# Shaping a nanobody interface against a small phage T4 protein

The target was the uncharacterized 9.5 kDa protein of the frd-Gp32 intergenic region of Enterobacteria phage T4, with the sequence: MRLQRQSIKDSEVRGKWYFNIIGKDSELVEKAEHLLRDMGWEDECDGCPLYEDGESAGFWIYHSDVEQFKADWKIVKKSV

The starting binder was a 125-residue nanobody (VHH), with the sequence: QLQLQESGPGLVKPSETLSLTCTVSGGSVSDILYYWGWIRQPPGKGLEWIGHILLAGVTKYNPSLENRVTISVDTSKNQFSLKLSSVTAADTAVYYCARTKYSYRGPPEDDFDYRGQGTLVTVSS

A model of the two together, with the target as the first chain:
Amino acid sequence: MRLQRQSIKDSEVRGKWYFNIIGKDSELVEKAEHLLRDMGWEDECDGCPLYEDGESAGFWIYHSDVEQFKADWKIVKKSV
Amino acid sequence: QLQLQESGPGLVKPSETLSLTCTVSGGSVSDILYYWGWIRQPPGKGLEWIGHILLAGVTKYNPSLENRVTISVDTSKNQFSLKLSSVTAADTAVYYCARTKYSYRGPPEDDFDYRGQGTLVTVSS
Repeated sequence: MRLQRQSIKDSEVRGKWYFNIIGKDSELVEKAEHLLRDMGWEDECDGCPLYEDGESAGFWIYHSDVEQFKADWKIVKKSV
Repeated sequence: QLQLQESGPGLVKPSETLSLTCTVSGGSVSDILYYWGWIRQPPGKGLEWIGHILLAGVTKYNPSLENRVTISVDTSKNQFSLKLSSVTAADTAVYYCARTKYSYRGPPEDDFDYRGQGTLVTVSS
């Protein structure tokens, strides 16, 4: 299970990066998504792109919050 | 259903180390969504935040106490503990263990959602 930043050219999301959690095990991806949401990270992935052969969850992250988001991701990844 | 229960000696001699344990039931000290912490209330005074542990290892302490305080976790017993060294009569207080939900923006240091019943610790010769 990995975190990937996407390059998205949507003007409604200026000042944010889109990150995907990508994995083959849908239960683990869902658990990780829920933990990040419970930490206060909101996913706004309505109509977001899907990866071809895996499960994904997405987060719009302000540029100023990216370092904290990556730190919280490392903790979540180790707990699942 | 979450319960927090303080335990430890109610009387500590000056210059010794105050040592308390909080036993958690109905939840887990390893839950990454929560801070686990200690507060105290000296007789006739307000609550004072002592410190907390975040994410099973990251600690933060009140700057006025940080050179004397240690908070640790025992995940096998589902407990966390307080050690306060070199106590004086000023450390006499009711001590509470407490839980606060983690948020990446951080709640105020005294924003607790659960608290134990408290235990009086008296520092006296």

The site considered here comprised the target's helical residues Leu35, Asp38, Met39, Asp65, Gln68, Asp72, Ile75, Val76, Lys78 and Ser79, together with the loop residues Gly40 and Trp41. Numbering is sequential along each chain and follows no antibody scheme.

All structures and binding effects described here were computed, and none was measured. Each step made substitutions in the best binder so far, called the reference. The first reference was the starting nanobody, which could not be placed on the target with confidence.

## CDR1 and its neighbouring loops

In step 1, the predicted affinity conferred by Leu33Phe/Gly106Tyr/Glu109Ser was as poor as that of the reference. Adding aromatic rings to CDR1 and CDR3 while removing a negative charge produced no reliable binding mode, so the starting sequence was retained.

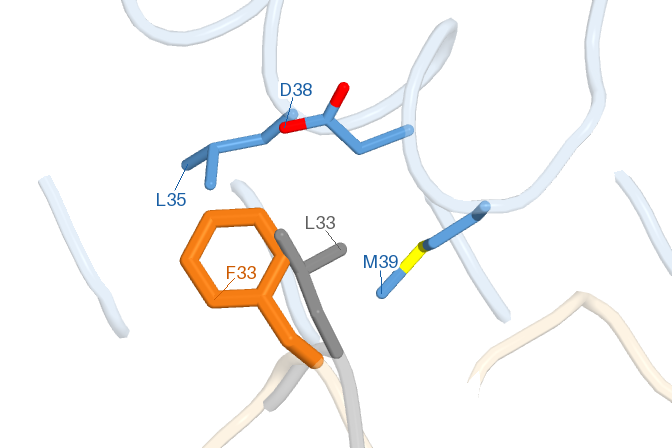
Binder Leu33Phe is shown with target Leu35, Asp38 and Met39, with the old side chain in gray, the new one in orange and the target residues in blue. The close-ups each come from a single predicted structure, whose polar contacts are dashed; the text follows the consensus of the predictions, so the two can differ.

Introducing Leu33Phe/Ala56Gln/Lys101Glu/Pro108Thr in step 2 left the modelled affinity unchanged. The substitutions spanned all three loops and reversed a charge in CDR3, yet the binder's position remained uncertain, and they were dropped.

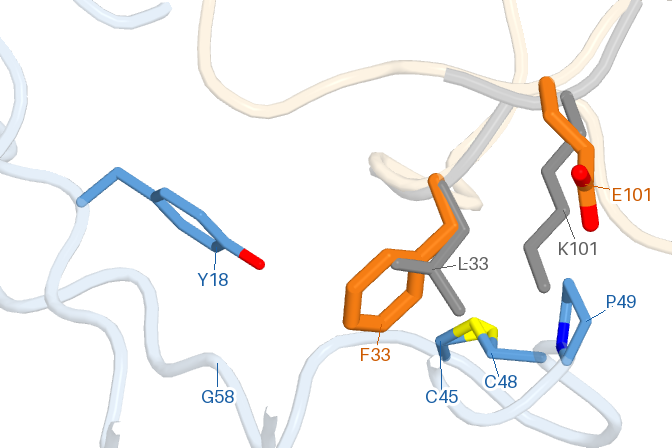
Leu33Phe and Lys101Glu are shown with target Tyr18, Cys45, Cys48, Pro49 and Gly58, with the old binder laid onto the new pose.

The Leu33Tyr/Leu55Phe/Ser103Trp/Tyr104Asn variant of step 3 was indistinguishable from the reference in predicted binding. Large aromatic side chains can bury considerable surface, but this arrangement of them established no credible interface and was not kept.

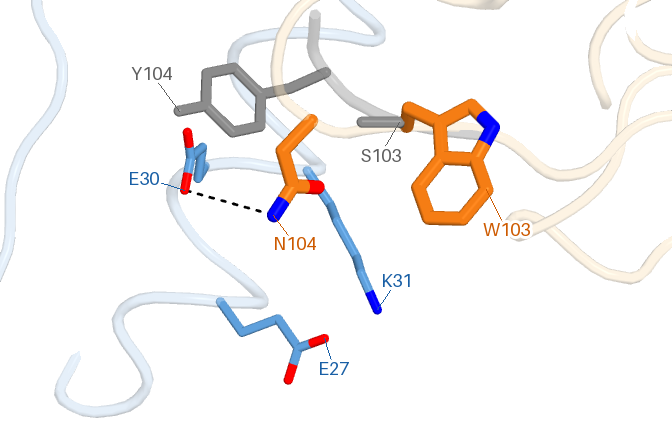
Tyr104Asn and Ser103Trp appear with target Glu27, Glu30 and Lys31, with the old binder superposed on the new pose.

Step 4 evaluated Leu33Phe/Pro108Thr, and the computed effect was neutral. This pair, a subset of step 2, left the binder without a defined orientation even with Ala56 and Lys101 intact. The reference stood.

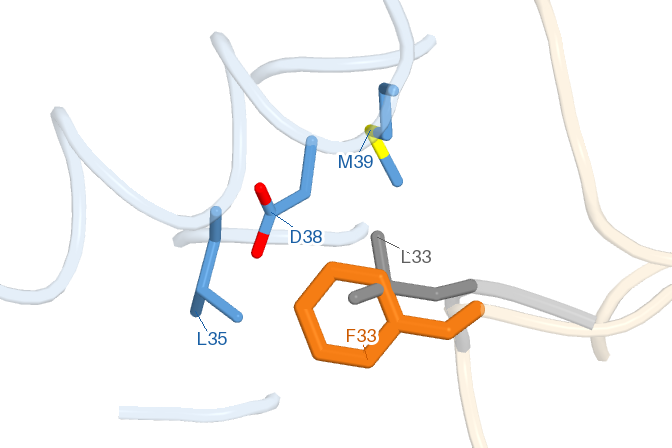
Leu33Phe is shown with target Leu35, Asp38 and Met39.

After Ile32Trp/Tyr102Gln in step 5, the nanobody was expected to bind as poorly as before. CDR1 gained an aromatic side chain and CDR3 lost one, but neither sequence offered trustworthy contacts to compare, and the pair was discarded.

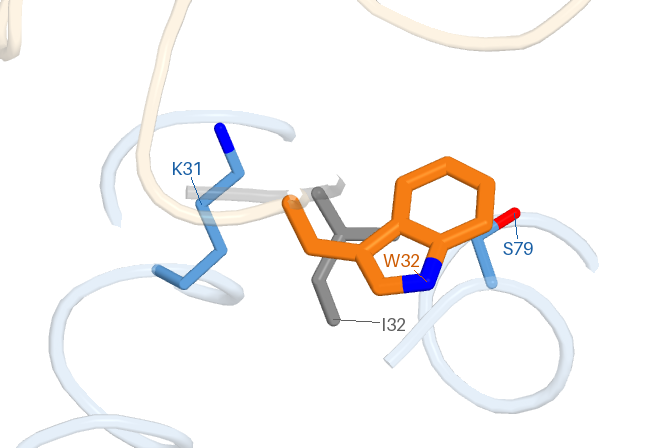
Ile32Trp appears with target Lys31 and Ser79, with the old binder laid onto the new pose.

The sequence containing Leu33Val/Tyr104His/Pro107Ala/Pro108Thr, in step 6, was predicted to bind with unchanged tightness. Replacing consecutive prolines should give CDR3 more backbone freedom, but no convincing complex followed, and the starting sequence remained the reference.

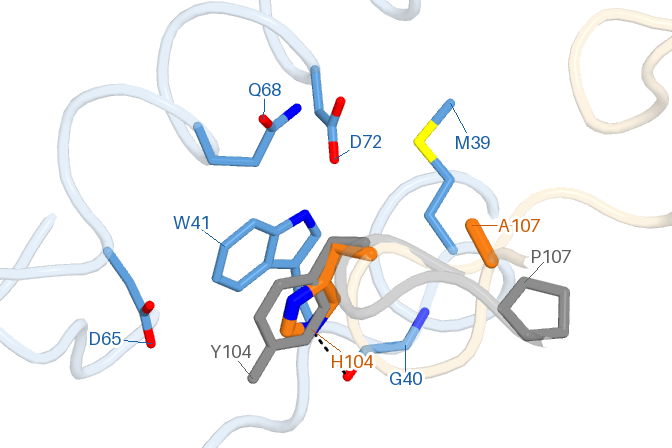
Tyr104His and Pro107Ala are shown with target Met39, Gly40, Trp41, Asp65, Gln68 and Asp72.

## CDR2 and the middle of CDR3

In step 7, the modelled affinity conferred by Leu55Met/Tyr104Val equalled that of the reference. Methionine preserved roughly the bulk of leucine in CDR2, while valine removed a ring from CDR3. The placement was still unresolved, and neither substitution was retained.

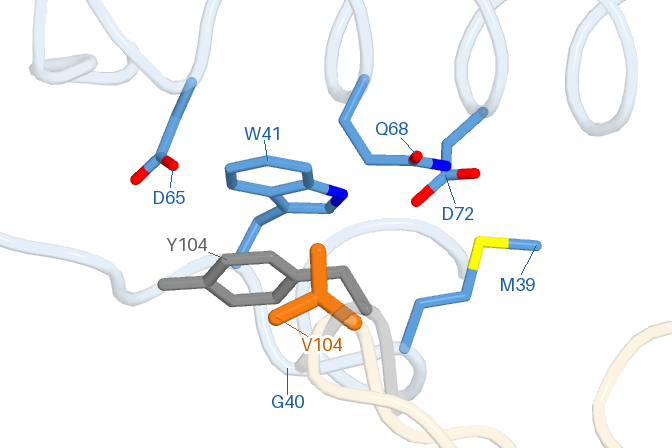
Tyr104Val is shown with target Met39, Gly40, Trp41, Asp65, Gln68 and Asp72.

Introducing Leu55Ala/Ser103His in step 8 greatly increased the predicted affinity, and this variant became the reference. The binder now adopted a defined pose, in which His103 lay against target Gly40. Because glycine has no side chain, it leaves the backbone accessible to a flat ring such as that of histidine.

Ala55 made no persistent contact at this stage. Its small size may have allowed CDR2 to approach the target where leucine, phenylalanine and methionine had not. However, the two substitutions were never separated, so the gain could be assigned only to the pair.

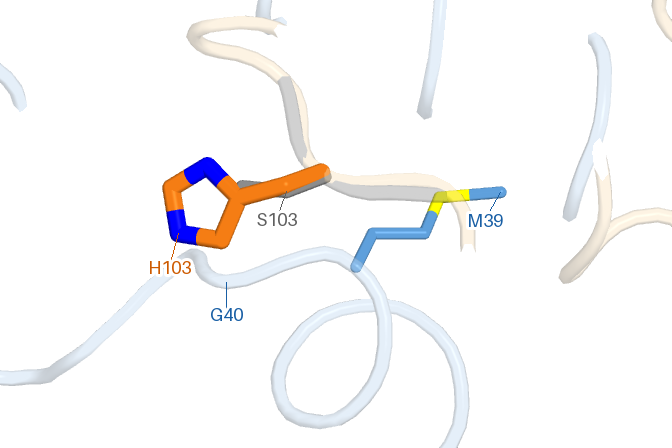
Ser103His is shown with target Met39 and Gly40.

Set against this reference in step 9, the Leu54Phe/Ala56Pro/Gly57Glu/Val58Ile variant was slightly superior in computed binding, and all four substitutions were carried forward. They redistributed the packing of CDR2 around target Ile75. Phe54 rested against this residue, which Leu54 had only grazed, and Ile58 made a marginal contact that Val58 had lacked. Conversely, Pro56 lost the packing that Ala56 had made there, and Glu57, like the glycine before it, had no stable partner. Better coverage of the hydrophobic Ile75 by the larger ring was a plausible, though unisolated, source of the small gain.

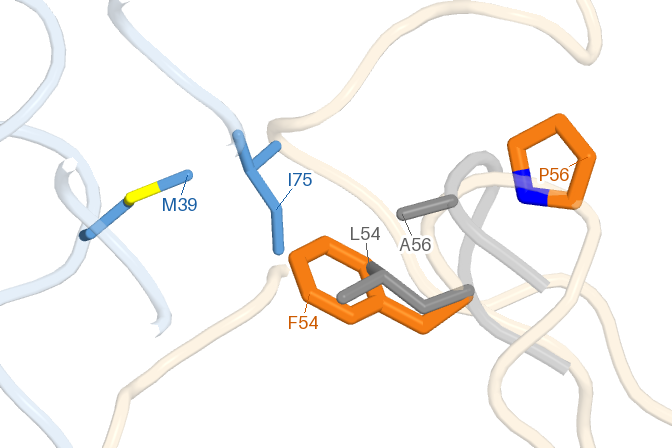
Leu54Phe and Ala56Pro are shown with target Met39 and Ile75.

## The CDR3 tyrosines and the flanking loops

Step 10 evaluated Tyr102Lys/Tyr104Asn, and the predicted effect was strongly unfavorable. In the reference, Tyr102 packed against target Met39 and Asp72 and hydrogen-bonded to the latter. Tyr104 formed a backbone-to-backbone hydrogen bond with target Met39 and lay against Gly40, Trp41 and Gln68.

With both rings gone, the binder could no longer be placed reliably, and the variant was rejected. Lysine might in principle have paired with target Asp72, but the result suggested that this opportunity could not make up for the lost aromatic surface.

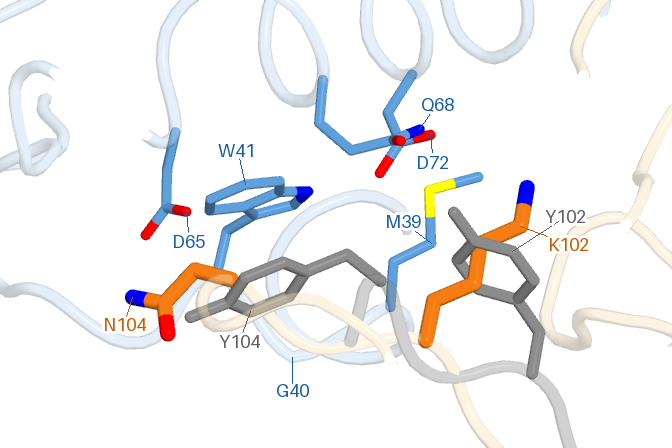
Tyr102Lys and Tyr104Asn are shown with target Met39, Gly40, Trp41, Asp65, Gln68 and Asp72.

After Glu57Ser/Lys101Glu/Tyr104His in step 11, the nanobody was expected to bind more loosely, and the reference was kept. Lys101 had donated a hydrogen bond to the backbone of target Asp38. Glu101, which cannot donate one and may have been repelled by the aspartate, made no lasting contact. Position 57 remained unengaged.

His104 preserved the backbone bond to target Met39 and the packing on Gly40 and Trp41, and it added a hydrogen bond to the Gly40 backbone, but it lost Gln68. Elsewhere, Ile58 settled against target Ile75 and Arg105 formed a salt bridge with target Asp65. The losses at binder positions 101 and 104 presumably outweighed these additions, in unknown proportions.

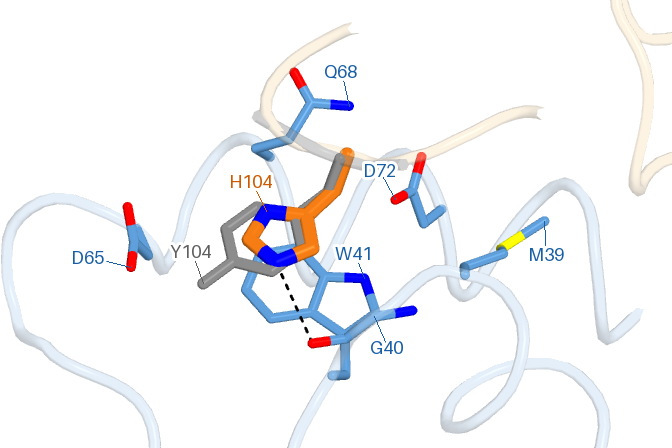
Tyr104His is shown with target Met39, Gly40, Trp41, Asp65, Gln68 and Asp72.

The sequence containing Pro56Ala/Ile58Val, in step 12, was modelled to bind about as tightly as the reference, which stayed in place. Neither residue at position 56 held a steady contact, and valine gave up the light touch of Ile58 on target Ile75. The salt bridge from Arg105 to target Asp65 appeared again without evident net benefit. Since these reversions undid half of step 9 at little cost, that earlier gain more probably arose from Phe54, Glu57 or both.

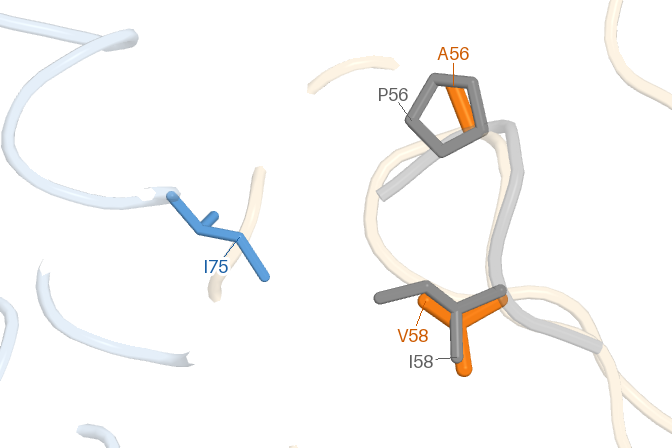
Ile58Val and Pro56Ala are shown with target Ile75.

In step 13, the predicted affinity conferred by Ile32Tyr/Tyr102Lys/Tyr104Leu trailed far behind that of the reference, and the set was discarded. Ile32 had nestled among target Leu35, Met39, Ile75 and Val76, a hydrophobic cluster suited to a branched aliphatic side chain. With this residue and both CDR3 tyrosines replaced, no dependable pose remained. Tyrosine may have been too large for the cluster, but step 10 had shown a similar collapse with Ile32 intact, so its share of the loss was uncertain.

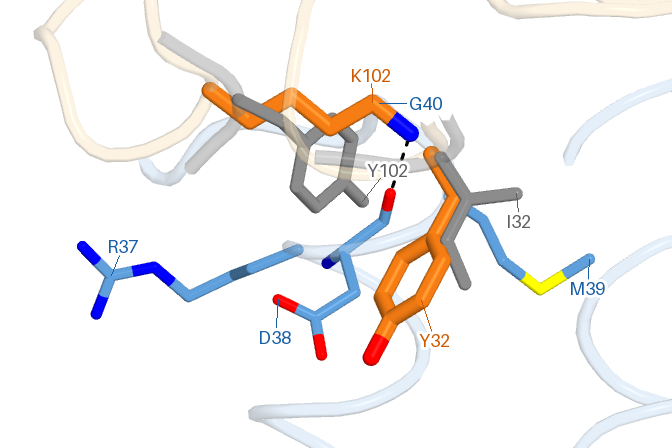
Tyr102Lys and Ile32Tyr appear with target Arg37, Asp38, Met39 and Gly40, with the old binder superposed on the new pose.

Introducing Leu33Ile/Phe54Leu/Glu57Ser/Tyr104His in step 14 sharply decreased the computed affinity, leaving the reference unchanged. Leu33 had packed against target Leu35 and Asp38, whereas Ile33 reached only Asp38. Leu54 merely brushed target Ile75, and position 57 again had no partner.

His104 behaved as in step 11, the added contacts of Ile58 and Arg105 recurred, and His103 gained packing on target Met39. Because both steps shared Glu57Ser/Tyr104His, the larger loss here pointed to poorer hydrophobic packing at position 33, position 54 or both.

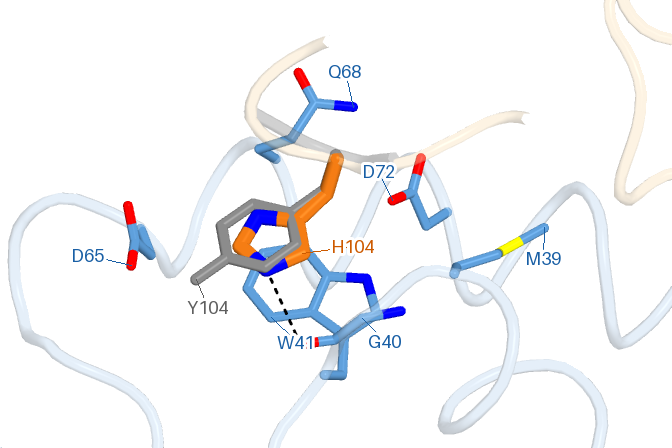
Tyr104His is drawn alongside target Met39, Gly40, Trp41, Asp65, Gln68 and Asp72.

## The periphery of CDR2 and CDR3

The Lys60Asn/Gly106Leu/Asp110Asn variant of step 15 was slightly superior to the reference in predicted binding and replaced it. None of these positions held a steady contact with the target before or after substitution, so direct contacts did not explain the gain. Elsewhere, Leu33 acquired packing on target Met39, and Glu57 formed a salt bridge with target Lys78. A small adjustment of the loops may have been responsible.

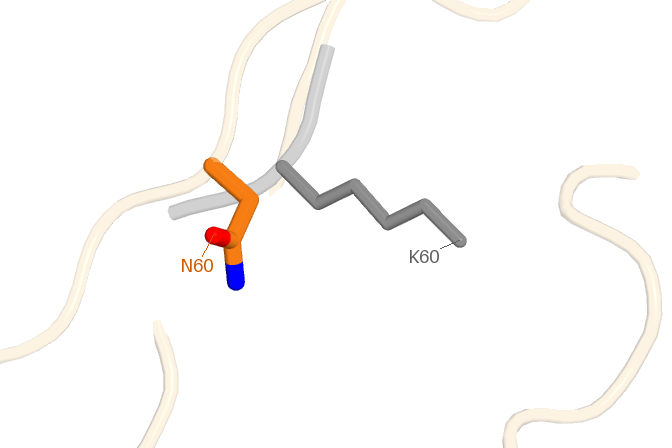
Lys60Asn is shown with no target residue close enough to be drawn.

## The assembled interface

The best design combined the substitutions of steps 8, 9 and 15 in the sequence: QLQLQESGPGLVKPSETLSLTCTVSGGSVSDILYYWGWIRQPPGKGLEWIGHIFAPEITNYNPSLENRVTISVDTSKNQFSLKLSSVTAADTAVYYCARTKYHYRLPPENDFDYRGQGTLVTVSS

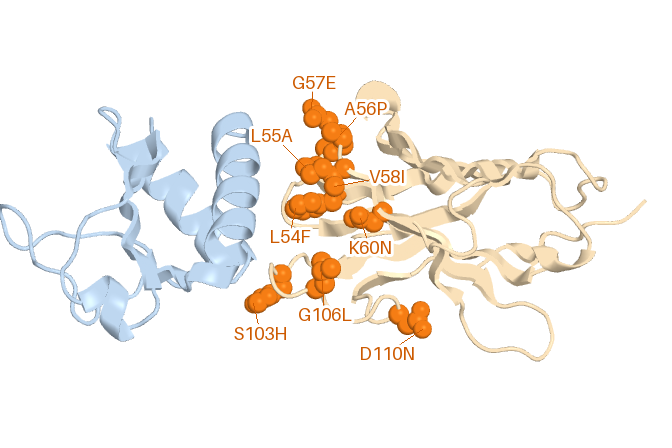
The whole final complex is shown with the target in pale blue, the binder in pale orange and the side chains that differ from the start as orange spheres.

This design was predicted to bind far better than the starting nanobody, although its interface was modelled with only moderate confidence.

Over the target's helices, the predictions favored hydrophobic side chains. In CDR1, the aliphatic Ile32 packed against target Met39, Ile75, Val76 and Ser79, while Leu33 covered target Leu35, Asp38 and Met39. In CDR2, the aromatic Phe54 and the small Ala55 both lay against target Ile75, and the acidic Glu57 paired with target Lys78. Positions 56 and 58 tolerated the alternatives tried.

Around the target's Gly40 and Trp41 loop, the predictions favored a hydrogen-bond donor followed by three rings in CDR3. Lys101 bonded to the backbone of target Asp38. Tyr102 packed against target Met39 and Asp72 and hydrogen-bonded to Gln68 and Asp72. His103 covered target Gly40, and Tyr104 lay on target Gly40 and Trp41 while pairing its backbone with that of Met39.

The clearest change to avoid was the joint replacement of Tyr102 and Tyr104 by non-aromatic residues. Combinations that placed an acid at 101, histidine at 104, tyrosine at 32, or isoleucine at 33 together with leucine at 54 were also disfavored, although none of these changes was tested alone. Overall, the predictions favored preserving the central packing and hydrogen bonds, whose loss was not offset by new contacts elsewhere.